The target is an anti-sigma factor antagonist from the Bacteroidota/Chlorobiota group. The binder sits on a mostly helical surface that mixes small, hydrophobic and polar residues.

Target sequence: MAVKTSTLDGGVGLIEVKGSLAGGEETDQLRRAVAGFADRNYDKLIVDLSGVTYMNSTAIGVLVGAHTSYTRKGWKVKLTGLNKNIDSIFVITKLSLVFDVHDSLDEAKVSFT

Starting minibinder, 63 residues: SDKEEEKEKIKKKIKKAIDKKMKVYRELLKSDDDEEEWDEKEKELQKLIDEILELYNQLKQLN

Co-folded model of the target and the binder:
Amino acid sequence: MAVKTSTLDGGVGLIEVKGSLAGGEETDQLRRAVAGFADRNYDKLIVDLSGVTYMNSTAIGVLVGAHTSYTRKGWKVKLTGLNKNIDSIFVITKLSLVFDVHDSLDEAKVSFT
Amino acid sequence: SDKEEEKEKIKKKIKKAIDKKMKVYRELLKSDDDEEEWDEKEKELQKLIDEILELYNQLKQLN
């Protein structure tokens, strides 16, 4: 409902998120979507946050966990669609140095090619 | 002034919290920990992010 999964050309997993990511069911859905792609050995993942209006530290922790889990395997997670407020949070916390963030889904797709 | 001293104290706390956050992140990258240890590090990261954001809010209120 808040989280939609699909696949893109080239073996790329796509997770689209809408609404608030504040640690409840929607954050659990995100965690499970990431695990589902990992279980299917999708080594390229895009998390499209363009529909996300709010994000707290619990949700950010889930994203860091996904990033570190993928990175340890030599796999790649890319984020896209951060709104201005969320982008500011990533800059302030220096998470912009941790994540591979793209302005749009198209840019994230191209970055894998 | 007292206001400038308070700003500087807050900035030092932010830098320290960011340094701790990056250490936890690097530990997660190296970790082959079990599920419980992984969860503890993820929660520690959450607490540090909350601390950084709260400190930034305090700094902003002094401007």

The binder's first helix lies against target residues including H67, T68, K94 and V98. Its second helix covers the target from S57 to S69 and also reaches I89, I92 and T93. All structures and outcomes here are computed, and none comes from an experiment. Each candidate makes one change to the parent, the best design so far, and replaces it only by coming out ahead.

Binder D50, in the second helix, hydrogen-bonds to target S57. What follows from changing D to A at position 50?

Result: Predicted affinity is lower. Alanine only grazes S57, and its methyl group cannot form a hydrogen bond, which probably accounts for the loss.

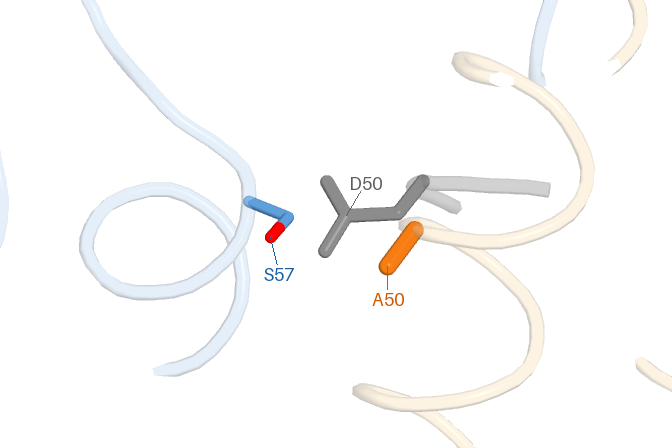
D to A at position 50 beside target S57, with the old side chain in gray, the new one in orange and the target in blue. Dashes in these pictures mark polar contacts in a single prediction; the description keeps to bonds found in a majority of the models.

Binder I49, in the same helix, rests against target S57 and I60. How does I to M at position 49 fare?

Result: The candidate comes out behind in the prediction. Methionine keeps I60 and reaches target T93 and L95 but leaves S57, while binder W38, L45 and Q46 also give up contacts. A compact, branched side chain may fit better here.

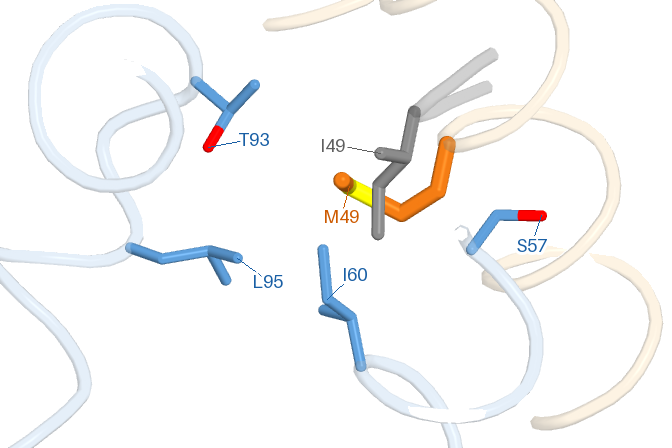
I to M at position 49, with target S57, I60, T93 and L95.

The backbone of binder S31, in the loop between the helices, hydrogen-bonds to target R72. What does S to I at position 31 do?

Result: The calculation disfavors it. Isoleucine makes no lasting contact with the target, and the bond to R72 disappears. Its bulk may alter the loop's shape.

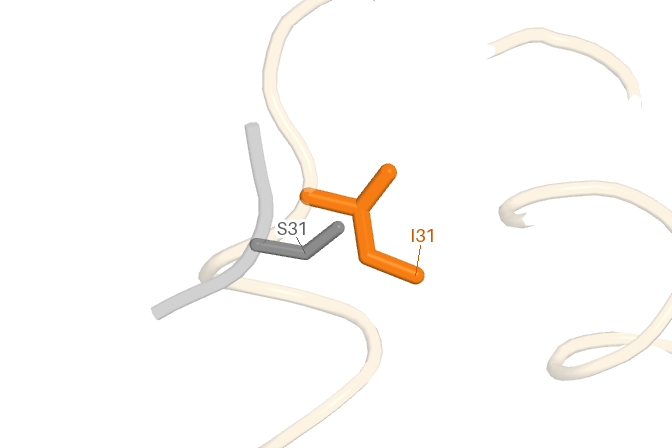
S to I at position 31, with the old binder laid onto the new pose and no target residue near enough to draw.

Binder D33, also in the loop, has no persistent contact with the target. Does D to G at position 33 matter?

Result: This candidate comes out ahead in the prediction and becomes the parent. Glycine does not engage the target either, but target R72 now bonds to the backbone of binder L28 instead of S31, and binder K21 and W38 lose some packing. Glycine's flexibility may let the loop settle differently, though the contacts do not clearly explain the gain.

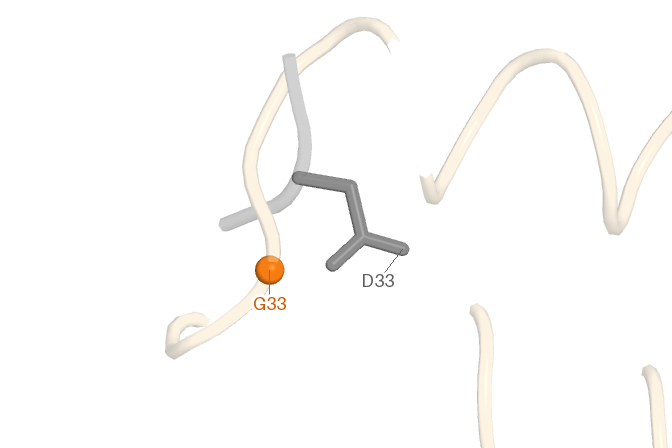
D to G at position 33, with no target residue near enough to draw.

In this parent, binder W38 in the second helix leans on target R72. What happens with W to Q at position 38?

Result: Predicted affinity is about the same, so the parent stays. Glutamine hydrogen-bonds to R72, apparently a fair exchange for the ring's packing.

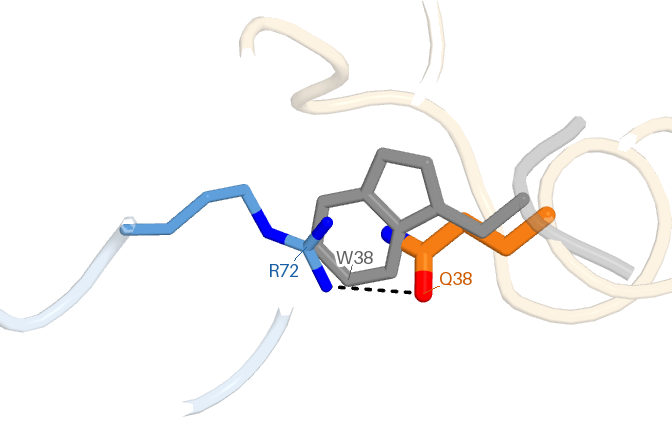
W to Q at position 38, with target R72.

One turn along, binder E42 only brushes target G65. What is the effect of E to M at position 42?

Result: The change is favored by the calculation and joins G33 in the new parent. Methionine lies against target G61 and V64, and binder W38 regains contact with G65. Glycine and valine offer no charge to complement glutamate, so a nonpolar side chain plausibly suits this patch better.

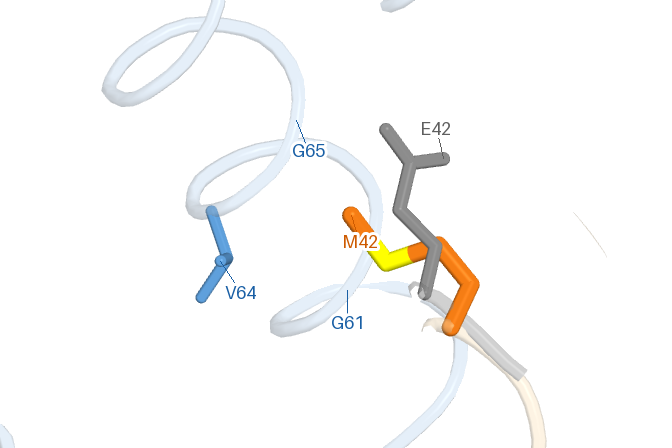
E to M at position 42, with target G61, V64 and G65.

Binder I49 still touches target S57 and I60. How does I to M at position 49 do with G33 and M42 in place?

Result: Predicted affinity is far lower. Methionine again trades S57 for target T93 and L95, this time with no losses elsewhere. That points to a poor local fit, though the contacts do not explain the size of the drop.

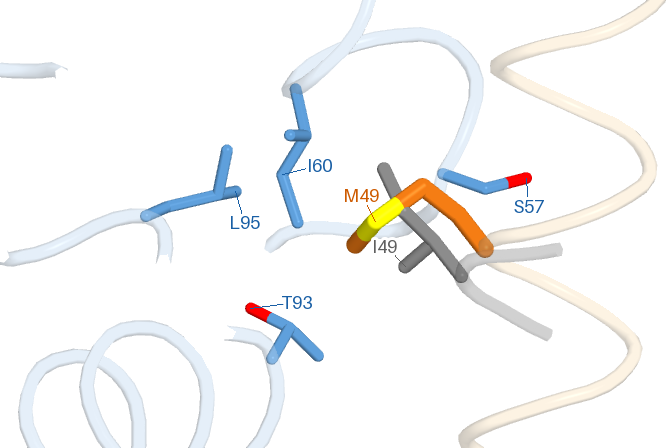
I to M at position 49, among target S57, I60, T93 and L95.

Binder D50 retains its hydrogen bond to target S57. What does D to A at position 50 do to this parent?

Result: It comes out behind in the prediction. Alanine hardly reaches S57, and the backbone bond from binder L28 to target R72 also goes. A loss in both parents suggests that the aspartate's bond is useful.

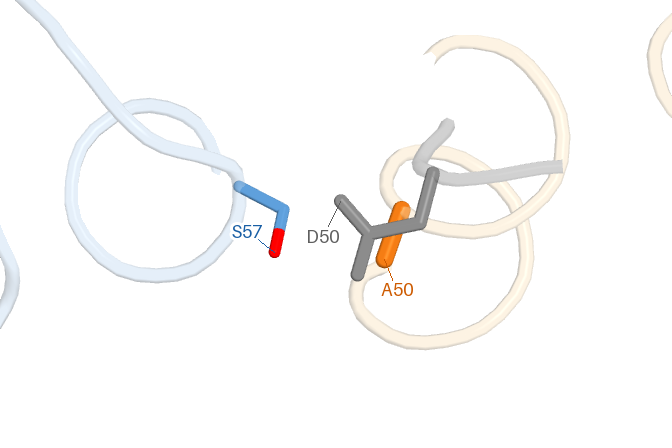
D to A at position 50, with target S57.

Binder L29, late in the first helix, sits against target T68 and T71. What comes of L to I at position 29?

Result: The candidate is disfavored by the calculation. Isoleucine touches the same residues, but binder L28 loses its bond to target R72, and binder M42 and I49 part from target G61 and S57, respectively. Branching nearer the backbone may nudge the binder out of position.

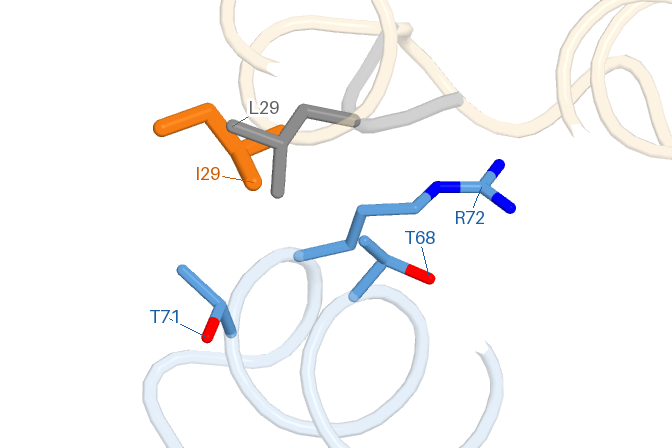
L to I at position 29, with target T68, T71 and R72.

Binder Y25, in the first helix, hydrogen-bonds to target H67 and nestles among H67, T68 and V98. How does Y to N at position 25 compare?

Result: Predicted affinity is lower. Asparagine makes only glancing contact with target V64 and V98. Although polar, it seems too short to replace either the ring's packing or the hydroxyl's bond, and new contacts from binder K21 and S31 do not make up the difference.

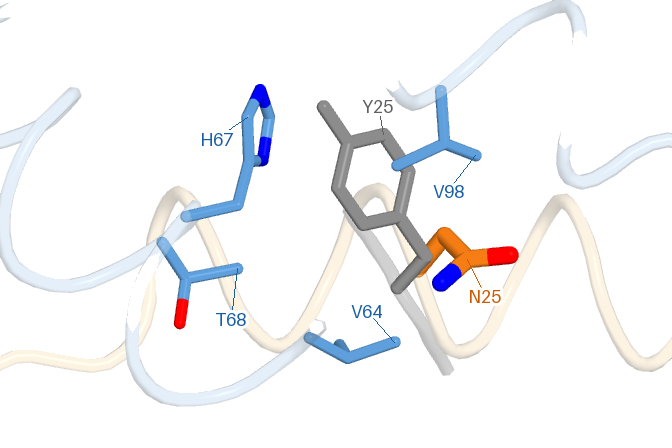
Y to N at position 25, with target V64, H67, T68 and V98.

Binder M42 covers target G61 and V64. What about M to L at position 42?

Result: The prediction puts the two about level, and methionine stays. Leucine rests on target G65 instead, suggesting that nonpolar contact with this patch matters more than its exact placement.

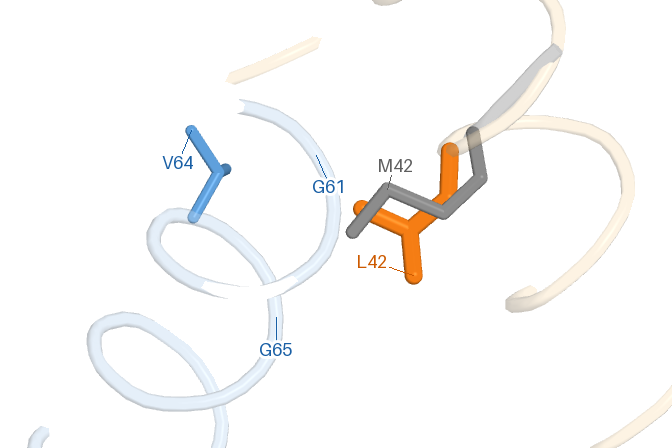
M to L at position 42, with target G61, V64 and G65.

Binder L28, in the first helix, meets target T68 with its side chain and bonds to target R72 through its backbone. What does L to K at position 28 bring?

Result: The candidate comes out far behind in the prediction. Lysine still touches T68, as binder W38 now does, but the R72 bond is gone and binder L45 leaves target V64. A positive charge near arginine may be unwelcome, as may the loss of leucine's hydrophobic bulk.

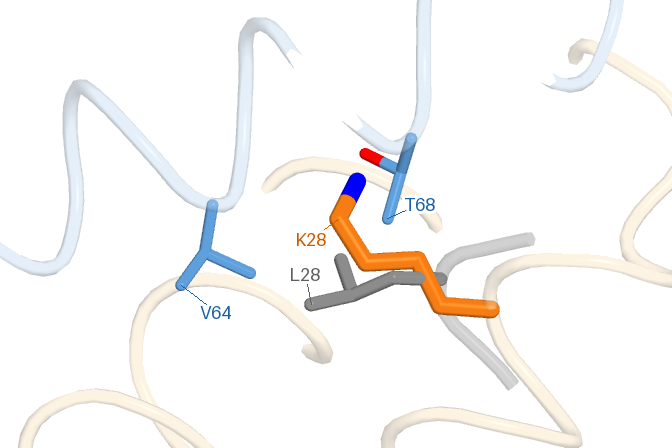
L to K at position 28, with target V64 and T68.

Earlier in that helix, binder I18 lies against K94 in a target loop. How does I to D at position 18 turn out?

Result: The calculation disfavors the change, even though aspartate keeps the contact and adds a salt bridge to K94. The charge pair may not repay the cost of shedding water, whereas isoleucine suits the hydrocarbon stem of lysine.

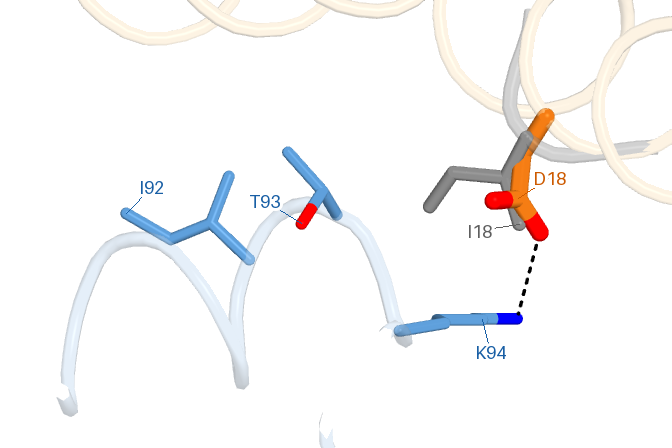
I to D at position 18, with target I92, T93 and K94.

Binder L53, in the second helix, fits against target I89 and T93. What follows from L to V at position 53?

Result: Predicted affinity is lower. Valine loses both partners and touches target S57 instead. Contacts shift elsewhere too, including the loss of binder L28's bond to target R72. Valine is probably too short to reach the hydrophobic patch.

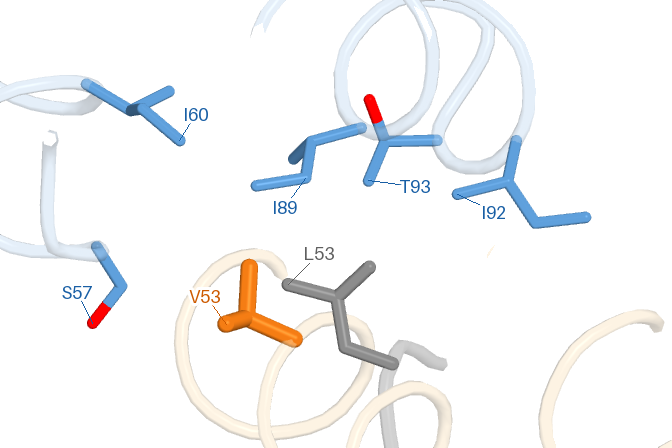
L to V at position 53, with target S57, I60, I89, I92 and T93.

The parent's Y25 bonds to target H67 and also contacts T68 and V98. What happens with Y to P at position 25?

Result: It is strongly disfavored by the calculation. Proline holds no lasting contact with the target. It also lacks the backbone NH that a helix uses, which may explain why it costs more than asparagine.

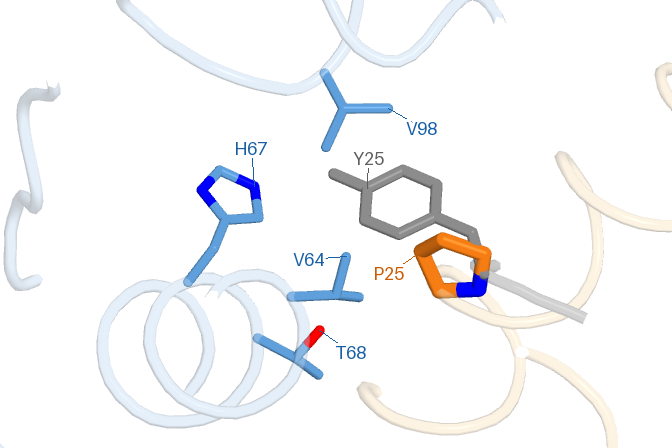
Y to P at position 25, with target V64, H67, T68 and V98.

Binder D50 bonds to target S57 with a short acidic side chain. How does D to E at position 50 fare?

Result: Glutamate comes out behind in the prediction. It only skims S57, and target R72 switches from the backbone of binder L28 to that of S31. Taken with alanine, this suggests that the position needs aspartate's particular reach, and that charge alone is insufficient.

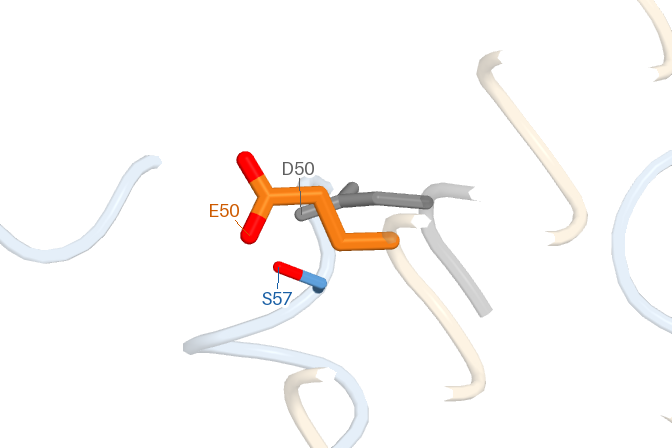
D to E at position 50, with target S57.

Binder Q46, in the second helix, lies across target S57 and T58. What is the effect of Q to N at position 46?

Result: Predicted affinity is lower. Asparagine keeps the amide but makes only faint contact with target S57 and G61, probably because it is one carbon shorter.

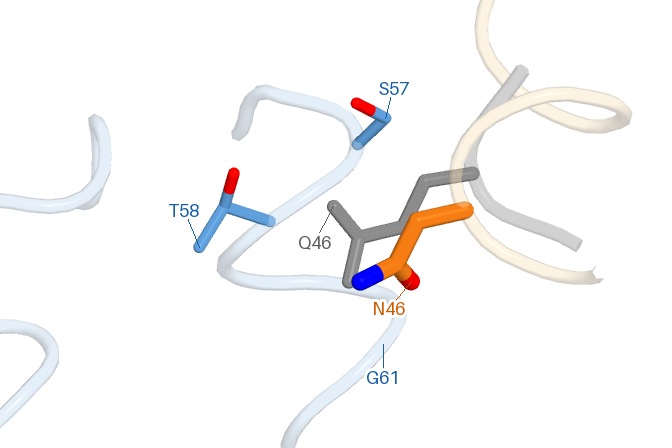
Q to N at position 46, with target S57, T58 and G61.

The best design overall carries D to G at position 33 and E to M at position 42. It comes out far ahead of the start in the prediction, and its interface is modelled with confidence.

Final sequence: SDKEEEKEKIKKKIKKAIDKKMKVYRELLKSDGDEEEWDEKMKELQKLIDEILELYNQLKQLN

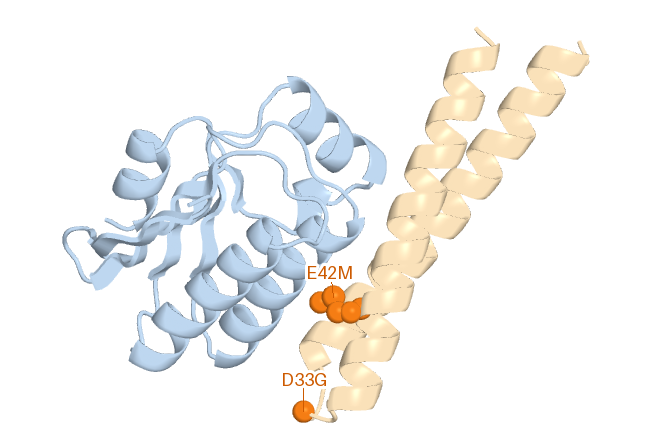
The final complex, with the target in pale blue, the binder in pale orange and the changes at positions 33 and 42 as orange spheres.

The predictions favor a binder that lays hydrophobic side chains from both helices on this target, supported by well-placed hydrogen bonds. On the first helix, they favor tyrosine at 25 for target H67, T68 and V98, leucines at 28 and 29 around target T68, and isoleucine at 18 along target K94. On the second, they favor methionine or leucine at 42 over the target's glycine and valine patch, isoleucine at 49 against target I60, and leucine at 53 reaching target I89 and T93. Around target S57, glutamine at 46 and aspartate at 50 appear to have suitable lengths. In the binder's loop, glycine is preferred at 33 and serine at 31, while nearby position 38 accepts tryptophan or glutamine.

The predictions argue most strongly against methionine at binder position 49, lysine at 28 and proline at 25. They also discourage acidic residues at 18 and 42, shorter side chains at 25, 46 and 53, and even close substitutes at 29 and 50.